# Nanobody edits at the WtpC interface

The target is the molybdate/tungstate import ATP-binding protein WtpC.

Target sequence: MFISVEGVSKTYELKDKSNSVALEKVDLSIEEGKFICLLGPSGCGKTTLLNMIAGFDKPSTGVIKINGGDVNQPSIDRIAIFQNFGLLPWRTVIKNVELGLESKGFDEKKRREIAEEYLELVGLSNYKKHHPNQLSGGMQQRIAIARALAVDPEILFMDEPFGALDAMTKMTMQDEIERIWQEKKKTIIFVTHDIEEAVFLADKIVVMTAGPGKVKKIIDVPLVRKRDRTSPDFLAIRDKVFTEL

Starting nanobody, numbered sequentially rather than by an antibody scheme: EVQLVESGGGLVQPGGSLRLSCAASGFTFEDSYMSWVRQAPGKGLEWIGRIYPDGSTNYNPSLKSLVTISRDNSKNTLYLQMNSLRAEDTATYYCARIPGGGEYLDHVFLFMDYWGQGTTVTVSS

Predicted complex (target, then binder):
């Protein structure tokens, strides 16, 4: 199994010395190349689980394995795209995309060629000399995607990447992510609270409940891509997912 | 809105000391993992260290003897104390937020979700 979450729990000690149980006995298996959505209300442990799979945090009990190896720290093979994007504000767009390539031993010309390729993939070639604060949130999101893909990771993590976007822009970005995923076929773990987003994007939806965080149900989404948000099959799956929340 | 604003940079003589500050707003600072990073002119980014919500620290081994990172959660402020400064410590210093702790990270810069604009330190006689 590509990603294996085995009996994982997470407890935090609060300032008053009491404990907060964020996750309780989570088991989850993810196949390579699949688009997985973690879905649930605020405080259900979606981000906590994502951070542990990414290596930003360690489980209190249990183990997480990727390709049979234990996860102890973040890795360039597993890249997160953050809600705040994490772009370097003093760097140009092209220099932000190059960031991960600087450690890979490529010369400057090769790094620029790769970065330009990925800027073209996300449709921002004309903005390579701009700085992040000159660009919309959707454009900054696409730069973060280009930067992450440029290092050729095995896994992409996206934590509510479209949460701040208006409905029309959000739908456009959902189409863009699906197009990129179809082309690159990376394993994606996508955190959202939006049911229609999860049904539109995911191969599997992991429904989580709060207080403490648990996996309630795993729902397969066997819809053919490009999915029609108005089709009876889409609506039936959406309603099934809604019932589980 | 998340904001990180560094201050305290300037000109300092070799052997001197300097304390940098990073004022944070727009998030729950006391629950955050924070880091300092620097970039000398013509050089790449160099990770200095990380501080956990509980105040414990983890440092770049090459800089461990020169720096101390601390935080004041009541003031939402991160600090970098630097001592016995040398010309090679001339750099722009940035604070950054990271989503979690963990062990020392080889590619730490890709995992920081917000960065400040930096403050410049010049070590010169």
């Amino acid at each position: 199994m590509f990603i294996s979450v085995e009996g994982v729990s997470k407890t935090y000690e609060l300032k008053d010395k009491s404990n907060s149980v964020a996750l309780e006995k989570v088991d989850l298996s993810i196949e390579e190349g699949k688009f997985i959505c973690l879905l649930g209300p605020s405080g259900c442990g979606k981000t906590t689980l994502l951070n542990m799979i990414a290596g930003f945090d360690k489980p209190s009990t249990g183990v997480i394995k990727i390709n049979g190896g234990d996860v102890n720290q973040p890795s360039i093979d597993r890249i997160a795209i953050f809600q705040n994007f994490g772009l370097l504000p003093w760097r140009t767009v092209i220099k932000n995309v190059e960031l991960g390539l600087e450690s890979k031993g490529f010369d400057e010309k090769k790094r620029r060629e790769i970065a330009e390729e990925y800027l073209e993939l996300v449709g921002l070639s004309n903005y390579k000399k701009h700085h992040p604060n000159q660009l919309s949130g959707g454009m900054q999101q696409r730069i973060a995607i280009a930067r992450a893909l440029a290092v050729d990771p095995e896994i992409l993590f996206m934590d509510e990447p479209f949460g701040a976007l208006d409905a029309m822009t959000k739908m456009t970005m959902q189409d863009e992510i699906e197009r990129i995923w179809q082309e690159k076929k990376k394993t994606i773990i996508f955190v959202t609270h939006d049911i229609e987003e999860a049904v539109f994007l995911a191969d599997k939806i992991v429904v989580m409940t709060a207080g403490p965080g648990k996996v309630k149900k795993i729902i397969d989404v066997p819809l053919v891509r490009k999915r029609d948000r108005t089709s009876p099959d889409f609506l039936a799956i959406r309603d099934k997912v809604f019932t589980e929340l | 809105e998340v904001q990180l604003v560094e201050s305290g940079g300037g000109l300092v003589q070799p052997g001197g000391s300097l304390r940098l500050s990073c004022a944070a707003s727009g998030f729950t600072f006391e629950d955050s993992y924070m880091s300092w990073v620097r970039q000398a002119p013509g050089k790449g980014l160099e990770w200095i260290g990380r501080i956990y919500p509980d105040g414990s620290t983890n440092y770049n081994p090459s800089l461990k003897s020169l720096v101390t990172i601390s935080r004041d959660n009541s003031k939402n402020t991160l600090y970098l104390q630097m001592n016995s400064l040398r010309a090679e410590d001339t750099a722009t210093y940035y604070c950054a937020r990271i989503p979690g702790g963990g062990e020392y990270l080889d590619h730490v810069f890709l995992f920081m979700d917000y960065w400040g604009q930096g403050t410049t330190v010049t070590v010169s006689s």

All structures here are computer-generated, and all binding effects are predicted from them rather than measured.

## CDR3 beside target residues 73 to 76

Q: The binder's Leu105, in CDR3, only grazes target Gln73 and Pro74. Should I expect Leu105Asn to leave binding intact, or change it?

A: Change it, for the better, in the prediction. Asn105 touches the same pair just as lightly, so the contacts don't explain the gain, though a polar amide may suit an exposed spot better than leucine. This mutant becomes the template, the best design so far and the base for further edits.

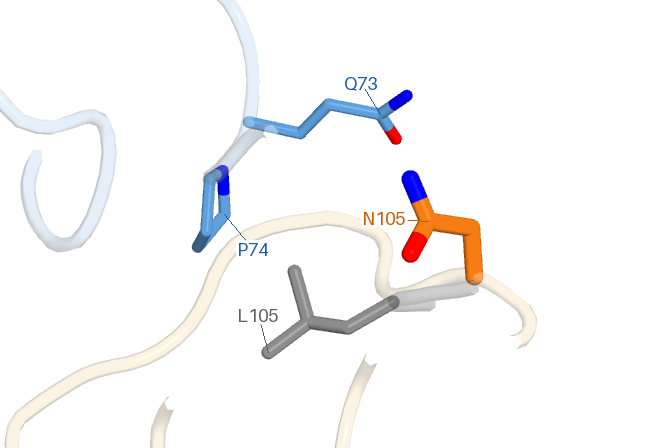
Leu105Asn beside target Gln73 and Pro74, with the old side chain gray, the new one orange and target residues blue. Dashes in these pictures mark polar contacts in a single prediction; the text follows the consensus of the predictions, so the two can differ.

Q: Binder Asn58, in CDR2, has no stable target contact, Asn105 brushes target Gln73 and Pro74, and binder His107 rests against target Ile76 and Ser103, hydrogen-bonding to the serine. Any binding penalty from combining Asn58Lys, Asn105Leu and His107Tyr?

A: Yes, a predicted penalty. Leu105 now sits against target Gln73 and Pro74, while Tyr107 meets target Ser75 and Ile76 without the hydrogen bond. Undoing the helpful edit at 105 plausibly contributes, but the three effects can't be separated.

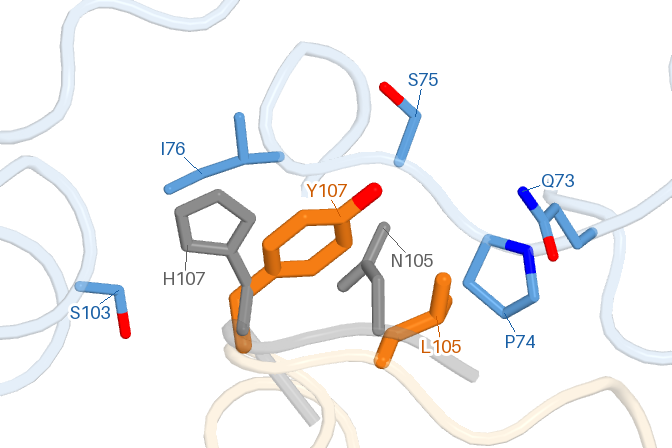
His107Tyr and Asn105Leu with target Gln73 to Ile76 and Ser103.

Q: Binder Glu103 makes only glancing contact with target Gln73. Does the Glu103Leu mutant outperform the template at binding?

A: No, it is predicted to underperform badly, although Leu103 leans on target Pro74 and binder Tyr114 gains a hydrogen bond to target Asn84. These contacts don't account for the drop; the missing negative charge might.

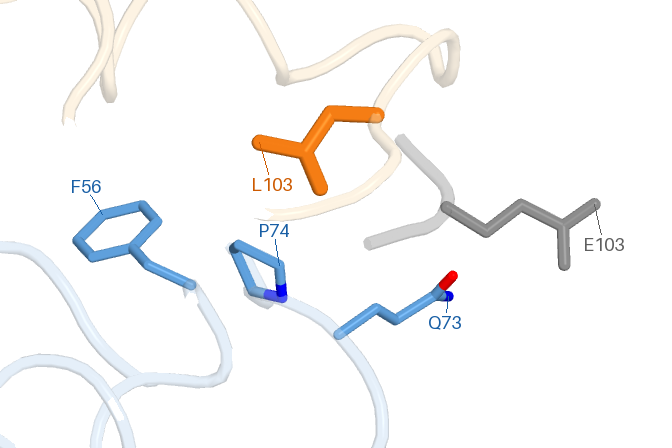
Glu103Leu near target Phe56, Gln73 and Pro74.

Q: Binder Glu103 skims target Gln73, binder His107 engages target Ile76 and Ser103, and binder Met112 just reaches target Phe82 and Gly86. Is a mutant with Glu103Val, His107Phe and Met112Ser affinity-enhancing, affinity-reducing or neutral?

A: Strongly affinity-reducing, as computed. The binder can't be placed reliably, so its new contacts are unknown. Losing Glu103 again is one suspect, but no edit is isolated here.

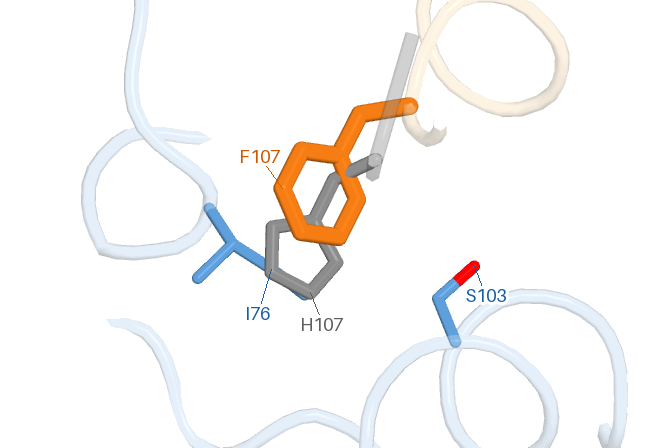
His107Phe with target Ile76 and Ser103.

## Around target Gly86 and Leu99

Q: Binder Asp113 lies against target Phe82 and shares a backbone-to-backbone hydrogen bond with target Gly86. Which better describes the Asp113Glu mutant: a stronger binder than the template, or a weaker one?

A: A stronger binder, by prediction. Glu113 keeps both contacts, and binder Arg97 gains a hydrogen bond to target Asn84. The longer side chain carries the same charge and may help position that arginine. Asp113Glu joins Leu105Asn in the template.

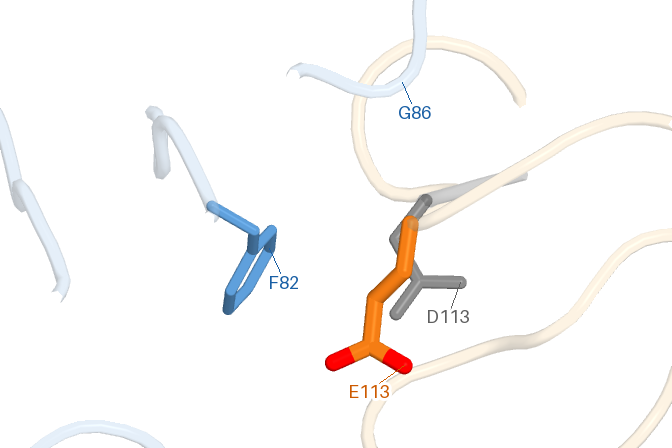
Asp113Glu with target Phe82 and Gly86.

Q: Binder Phe109 presses on Leu99, in a target helix. What's the binding verdict on Phe109Ala?

A: Unfavorable: weaker predicted binding. Ala109 still reaches target Leu99, but a methyl group probably covers less of that hydrophobic side chain than a ring does.

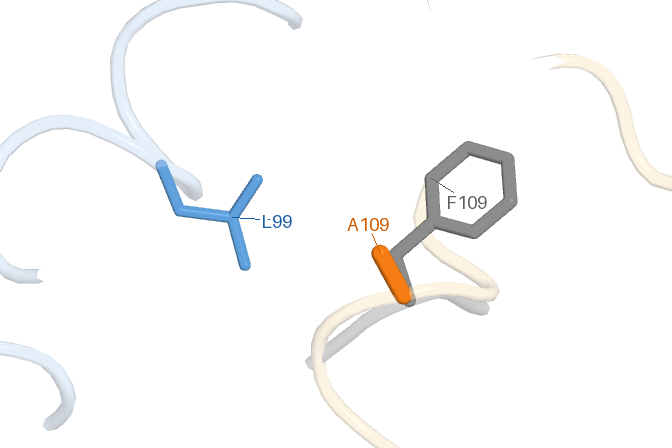
Phe109Ala next to target Leu99.

Q: Binder Arg97 hydrogen-bonds to target Asn84, while binder Glu30 and Met112 lightly touch target Lys15 and Gly86, respectively. Should I expect Glu30Asp, Arg97Leu and Met112Leu together to leave binding intact, or change it?

A: Expect a large change for the worse. Neither Asp30 nor Leu97 holds a target contact, and Leu112 stays marginal. Binder Leu110 picks up target Ile79, but target Gly86 loses its hydrogen bonds to binder Glu113 and Trp115, along with the tryptophan's packing. That loosening may explain the drop, whichever edit causes it.

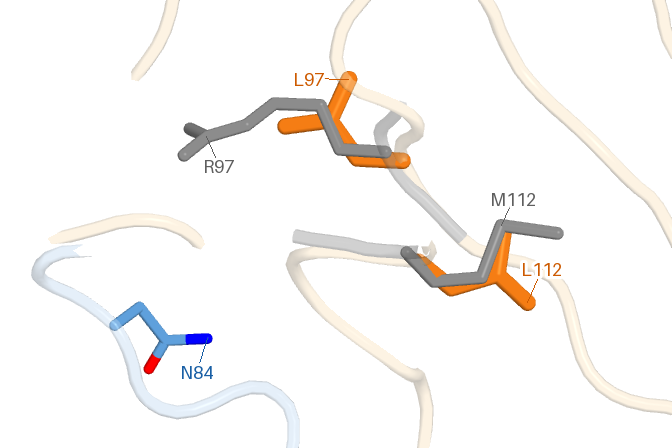
Met112Leu and Arg97Leu with target Asn84.

Q: Binder Leu110 nestles among target Ile76, Leu99, Gly100 and Arg147. Any binding penalty from Leu110Ile?

A: Yes, a penalty is predicted. Ile110 keeps target Arg147 but trades the others for Ile79. Binder Arg97, Asn105 and His107 also lose their respective hydrogen bonds to target Asn84, the Pro74 backbone and Ser103. Branching closer to the backbone probably fits this pocket less well and shifts the loop.

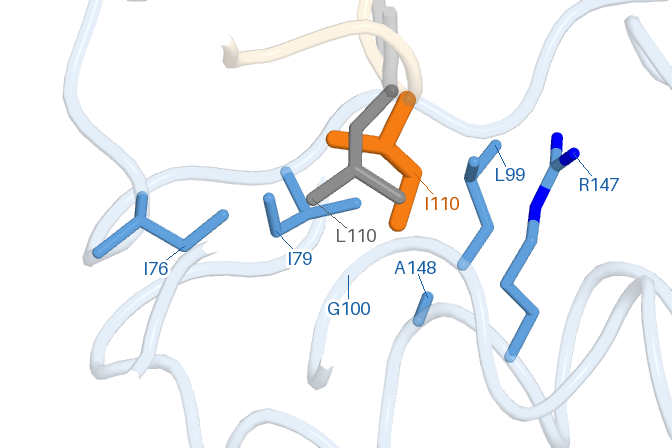
Leu110Ile among target Ile76, Ile79, Leu99, Gly100, Arg147 and Ala148.

## Along CDR3, from target Phe56 to Arg147

Q: Binder Tyr104 has only faint contact with target Gln73. Does the Tyr104Trp mutant outperform the template?

A: No, they are predicted to bind alike. Trp104 is just as loosely engaged with target Gln73, so the larger ring seems to find nothing more to cover. The template keeps tyrosine.

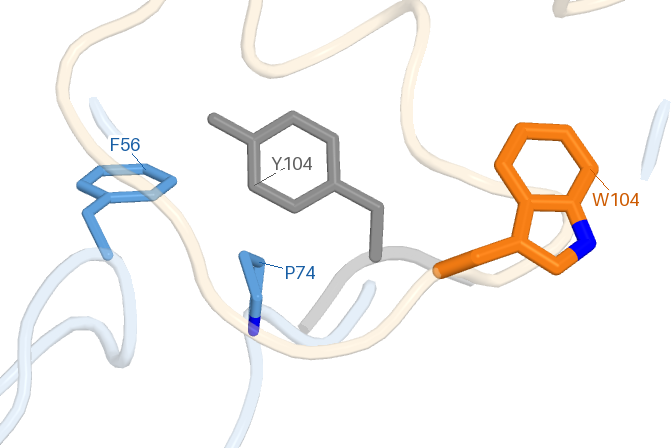
Tyr104Trp with target Phe56 and Pro74.

Q: Binder Met112 scarcely reaches target Gly86. Would you class Met112Phe as affinity-enhancing, affinity-reducing or neutral?

A: Sharply affinity-reducing, in the prediction. Phe112 hardly touches the target either, yet binder Trp115 loses its packing and hydrogen bond with target Gly86, and binder Arg97 lets go of target Asn84. Flexible methionine may support the loop's shape, which would also fit the poor showing of the mutants carrying serine or leucine here.

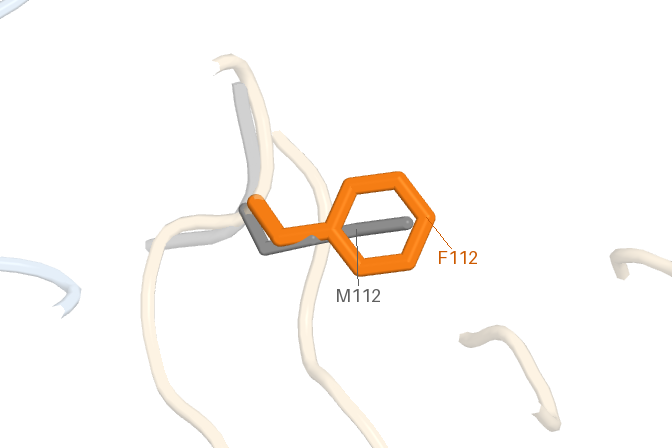
Met112Phe, with no target residue near enough to be drawn.

Q: Binder Leu110 occupies the pocket of target Ile76, Leu99, Gly100 and Arg147. Does Leu110Tyr make a stronger binder than the template, or a weaker one?

A: A much weaker one, as modelled. Tyr110 exchanges target Arg147 for Ile79 and hydrogen-bonds to target Ser103. Meanwhile binder Phe109 and Trp115 stop packing against target Leu99 and Gly86, respectively, and binder Arg97 loses its bond to target Asn84. The bulky ring probably makes room at its neighbors' expense.

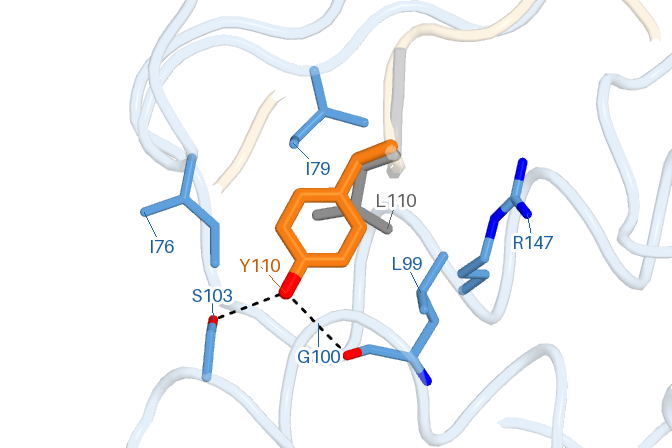
Leu110Tyr among target Ile76, Ile79, Leu99, Gly100, Ser103 and Arg147.

Q: Binder Ile98 has no lasting target contact, Gly101 shares a backbone hydrogen bond with target Phe56, and binder Gly102 brushes target Gly55 and Phe56. What's the binding verdict on Ile98Gln, Gly101Pro and Gly102Met together?

A: Favorable: stronger predicted binding. Gln98 stays uninvolved, Pro101 rests on target Asp57, and binder Met102 takes over the backbone bond while lying against target Phe56 and Pro74. The gain comes despite binder Arg97 losing its bond to target Asn84 and binder Leu110 leaving target Ile76. Replacing two glycines may stiffen the loop and bury more hydrophobic surface, though no single edit can be credited. All three enter the template.

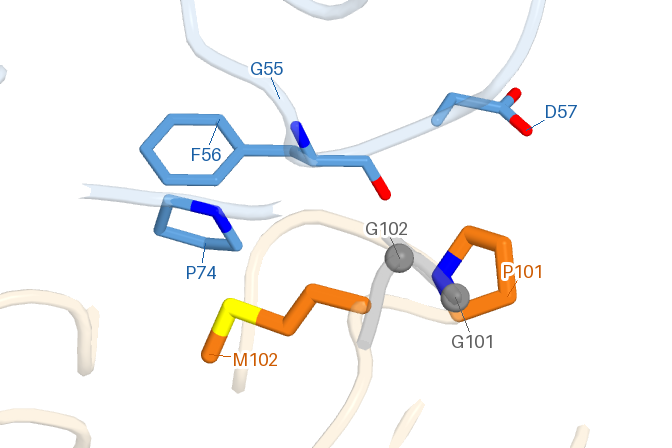
Gly102Met and Gly101Pro with target Gly55, Phe56, Asp57 and Pro74.

Q: Binder Leu110 now contacts target Leu99, Gly100 and Arg147. Should I expect Leu110Arg to leave binding intact, or change it?

A: Change it, and much for the worse, according to the prediction. No trustworthy bound arrangement emerges. A long, positive side chain probably suits neither the largely hydrophobic pocket nor the like charge of target Arg147.

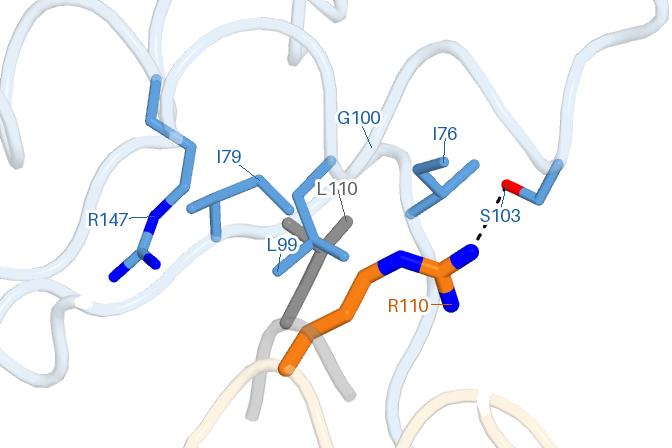
Leu110Arg with target Ile76, Ile79, Leu99, Gly100, Ser103 and Arg147.

## Facing target Ser103, Phe82 and Lys15

Q: Binder His107 leans on target Ile76 and hydrogen-bonds to target Ser103. Any binding penalty from His107Tyr alone?

A: None predicted, and no bonus either. Tyr107 sits against both residues, and the backbone of binder Asp106 now bonds to target Ser103, perhaps compensating for histidine's lost bond. The template is unchanged.

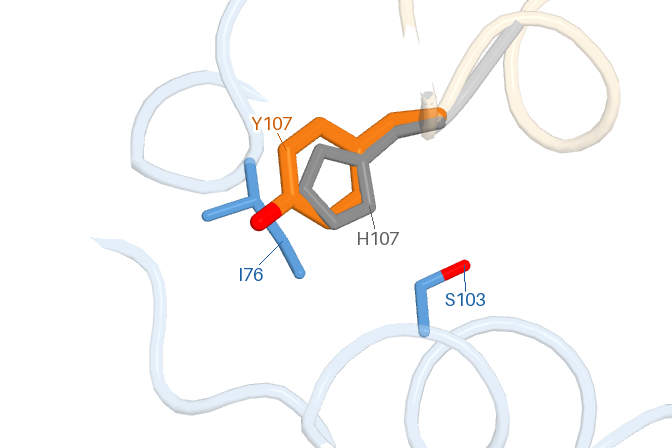
His107Tyr beside target Ile76 and Ser103.

Q: Binder Pro99 contacts target Phe56 and Phe82, and binder Asn105 hydrogen-bonds to the backbone of target Pro74. Binder Glu113 meets target Phe82 and bonds to the target's Gly86 backbone. Does a mutant with Pro99Leu, Asn105Lys and Glu113Trp outperform the template?

A: No, its predicted binding falls far short. Leu99 keeps both phenylalanines, Lys105 only grazes target Gln73, and binder Trp113 spreads across target Ala80 to Phe82 and Asn84 to Gly86. Binder Leu110 gains target Ile76 and Val151. However, both hydrogen bonds vanish, and binder Pro101 and Met102 lose their packing with target Asp57 and Phe56, respectively. The added bulk may displace the loop, but the blame can't be pinned on one edit.

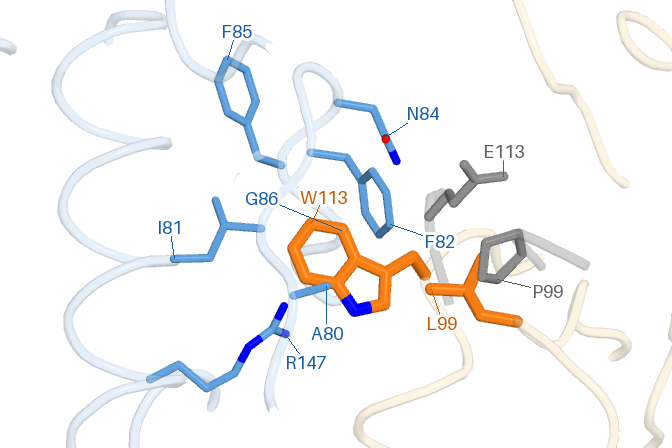
Glu113Trp and Pro99Leu with target Ala80 to Phe82, Asn84 to Gly86 and Arg147.

Q: Binder Glu30, in CDR1, lies against target Lys15 and forms a salt bridge with it. Is Glu30Ser affinity-enhancing, affinity-reducing or neutral?

A: Neutral, as computed. Ser30 makes no consistent target contact, while binder Leu110 regains target Ile76. The salt bridge may be worth little because water competes for exposed charges. The template retains Glu30.

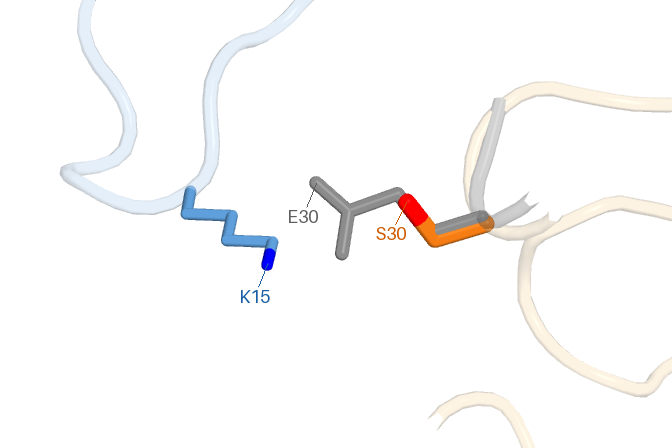
Glu30Ser near target Lys15.

Q: Binder His107 touches target Ile76 and hydrogen-bonds to target Ser103. Which better describes the His107Phe mutant: a stronger binder than the template, or a weaker one?

A: Neither; it is predicted to bind equivalently, and histidine stays. Phe107 lies against both residues, and the backbone of binder Asp106 again bonds to target Ser103. As with tyrosine, an aromatic ring appears to be enough.

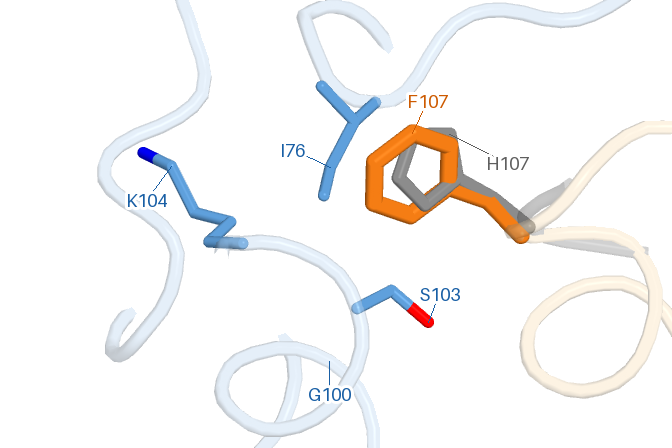
His107Phe with target Ile76, Gly100, Ser103 and Lys104.

## The whole interface

The best design carries Ile98Gln, Gly101Pro, Gly102Met, Leu105Asn and Asp113Glu. It is predicted to bind far better than the starting nanobody, with a confidently modelled interface.

Final sequence: EVQLVESGGGLVQPGGSLRLSCAASGFTFEDSYMSWVRQAPGKGLEWIGRIYPDGSTNYNPSLKSLVTISRDNSKNTLYLQMNSLRAEDTATYYCARQPGPMEYNDHVFLFMEYWGQGTTVTVSS

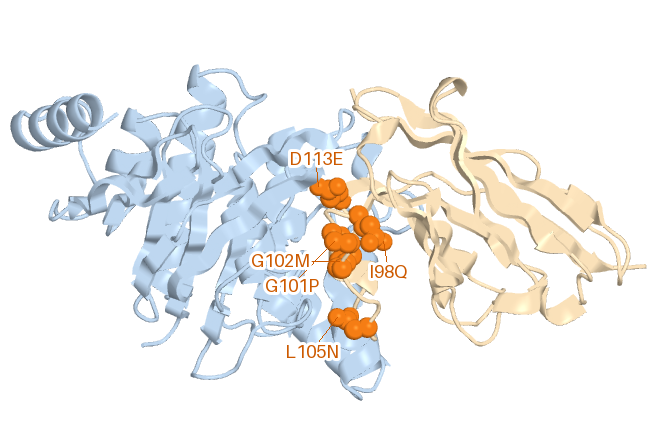
The final complex, with the target pale blue, the binder pale orange and side chains that differ from the start as orange spheres.

The predictions favor a binder whose CDR3 lays well-fitted hydrophobic side chains on WtpC. Binder position 110 prefers leucine against target Leu99, Gly100 and Arg147, and binder position 109 prefers phenylalanine to alanine. Binder Phe111 covers target Phe56, Pro74, Ser75 and Ile79, and the binder's framework Trp115 covers target Gly86 and Leu88 to Trp90, though neither is tested by an edit.

Around this core, they favor binder Asn105 and Glu113, which bond to the target backbone, and Gln98, Pro101 and Met102 as a set. They also favor keeping binder Met112, a possible loop support, and Glu103, whose salt bridge to target Lys58 in the final model may explain its sensitivity. Binder position 107 accepts histidine, tyrosine or phenylalanine, 104 accepts tryptophan, and 30 can do without its salt bridge.

The predictions argue against isoleucine, tyrosine or arginine at 110, against hydrophobic replacements for Glu103, and against extra bulk that gains contacts while costing the loop its existing hydrogen bonds and packing.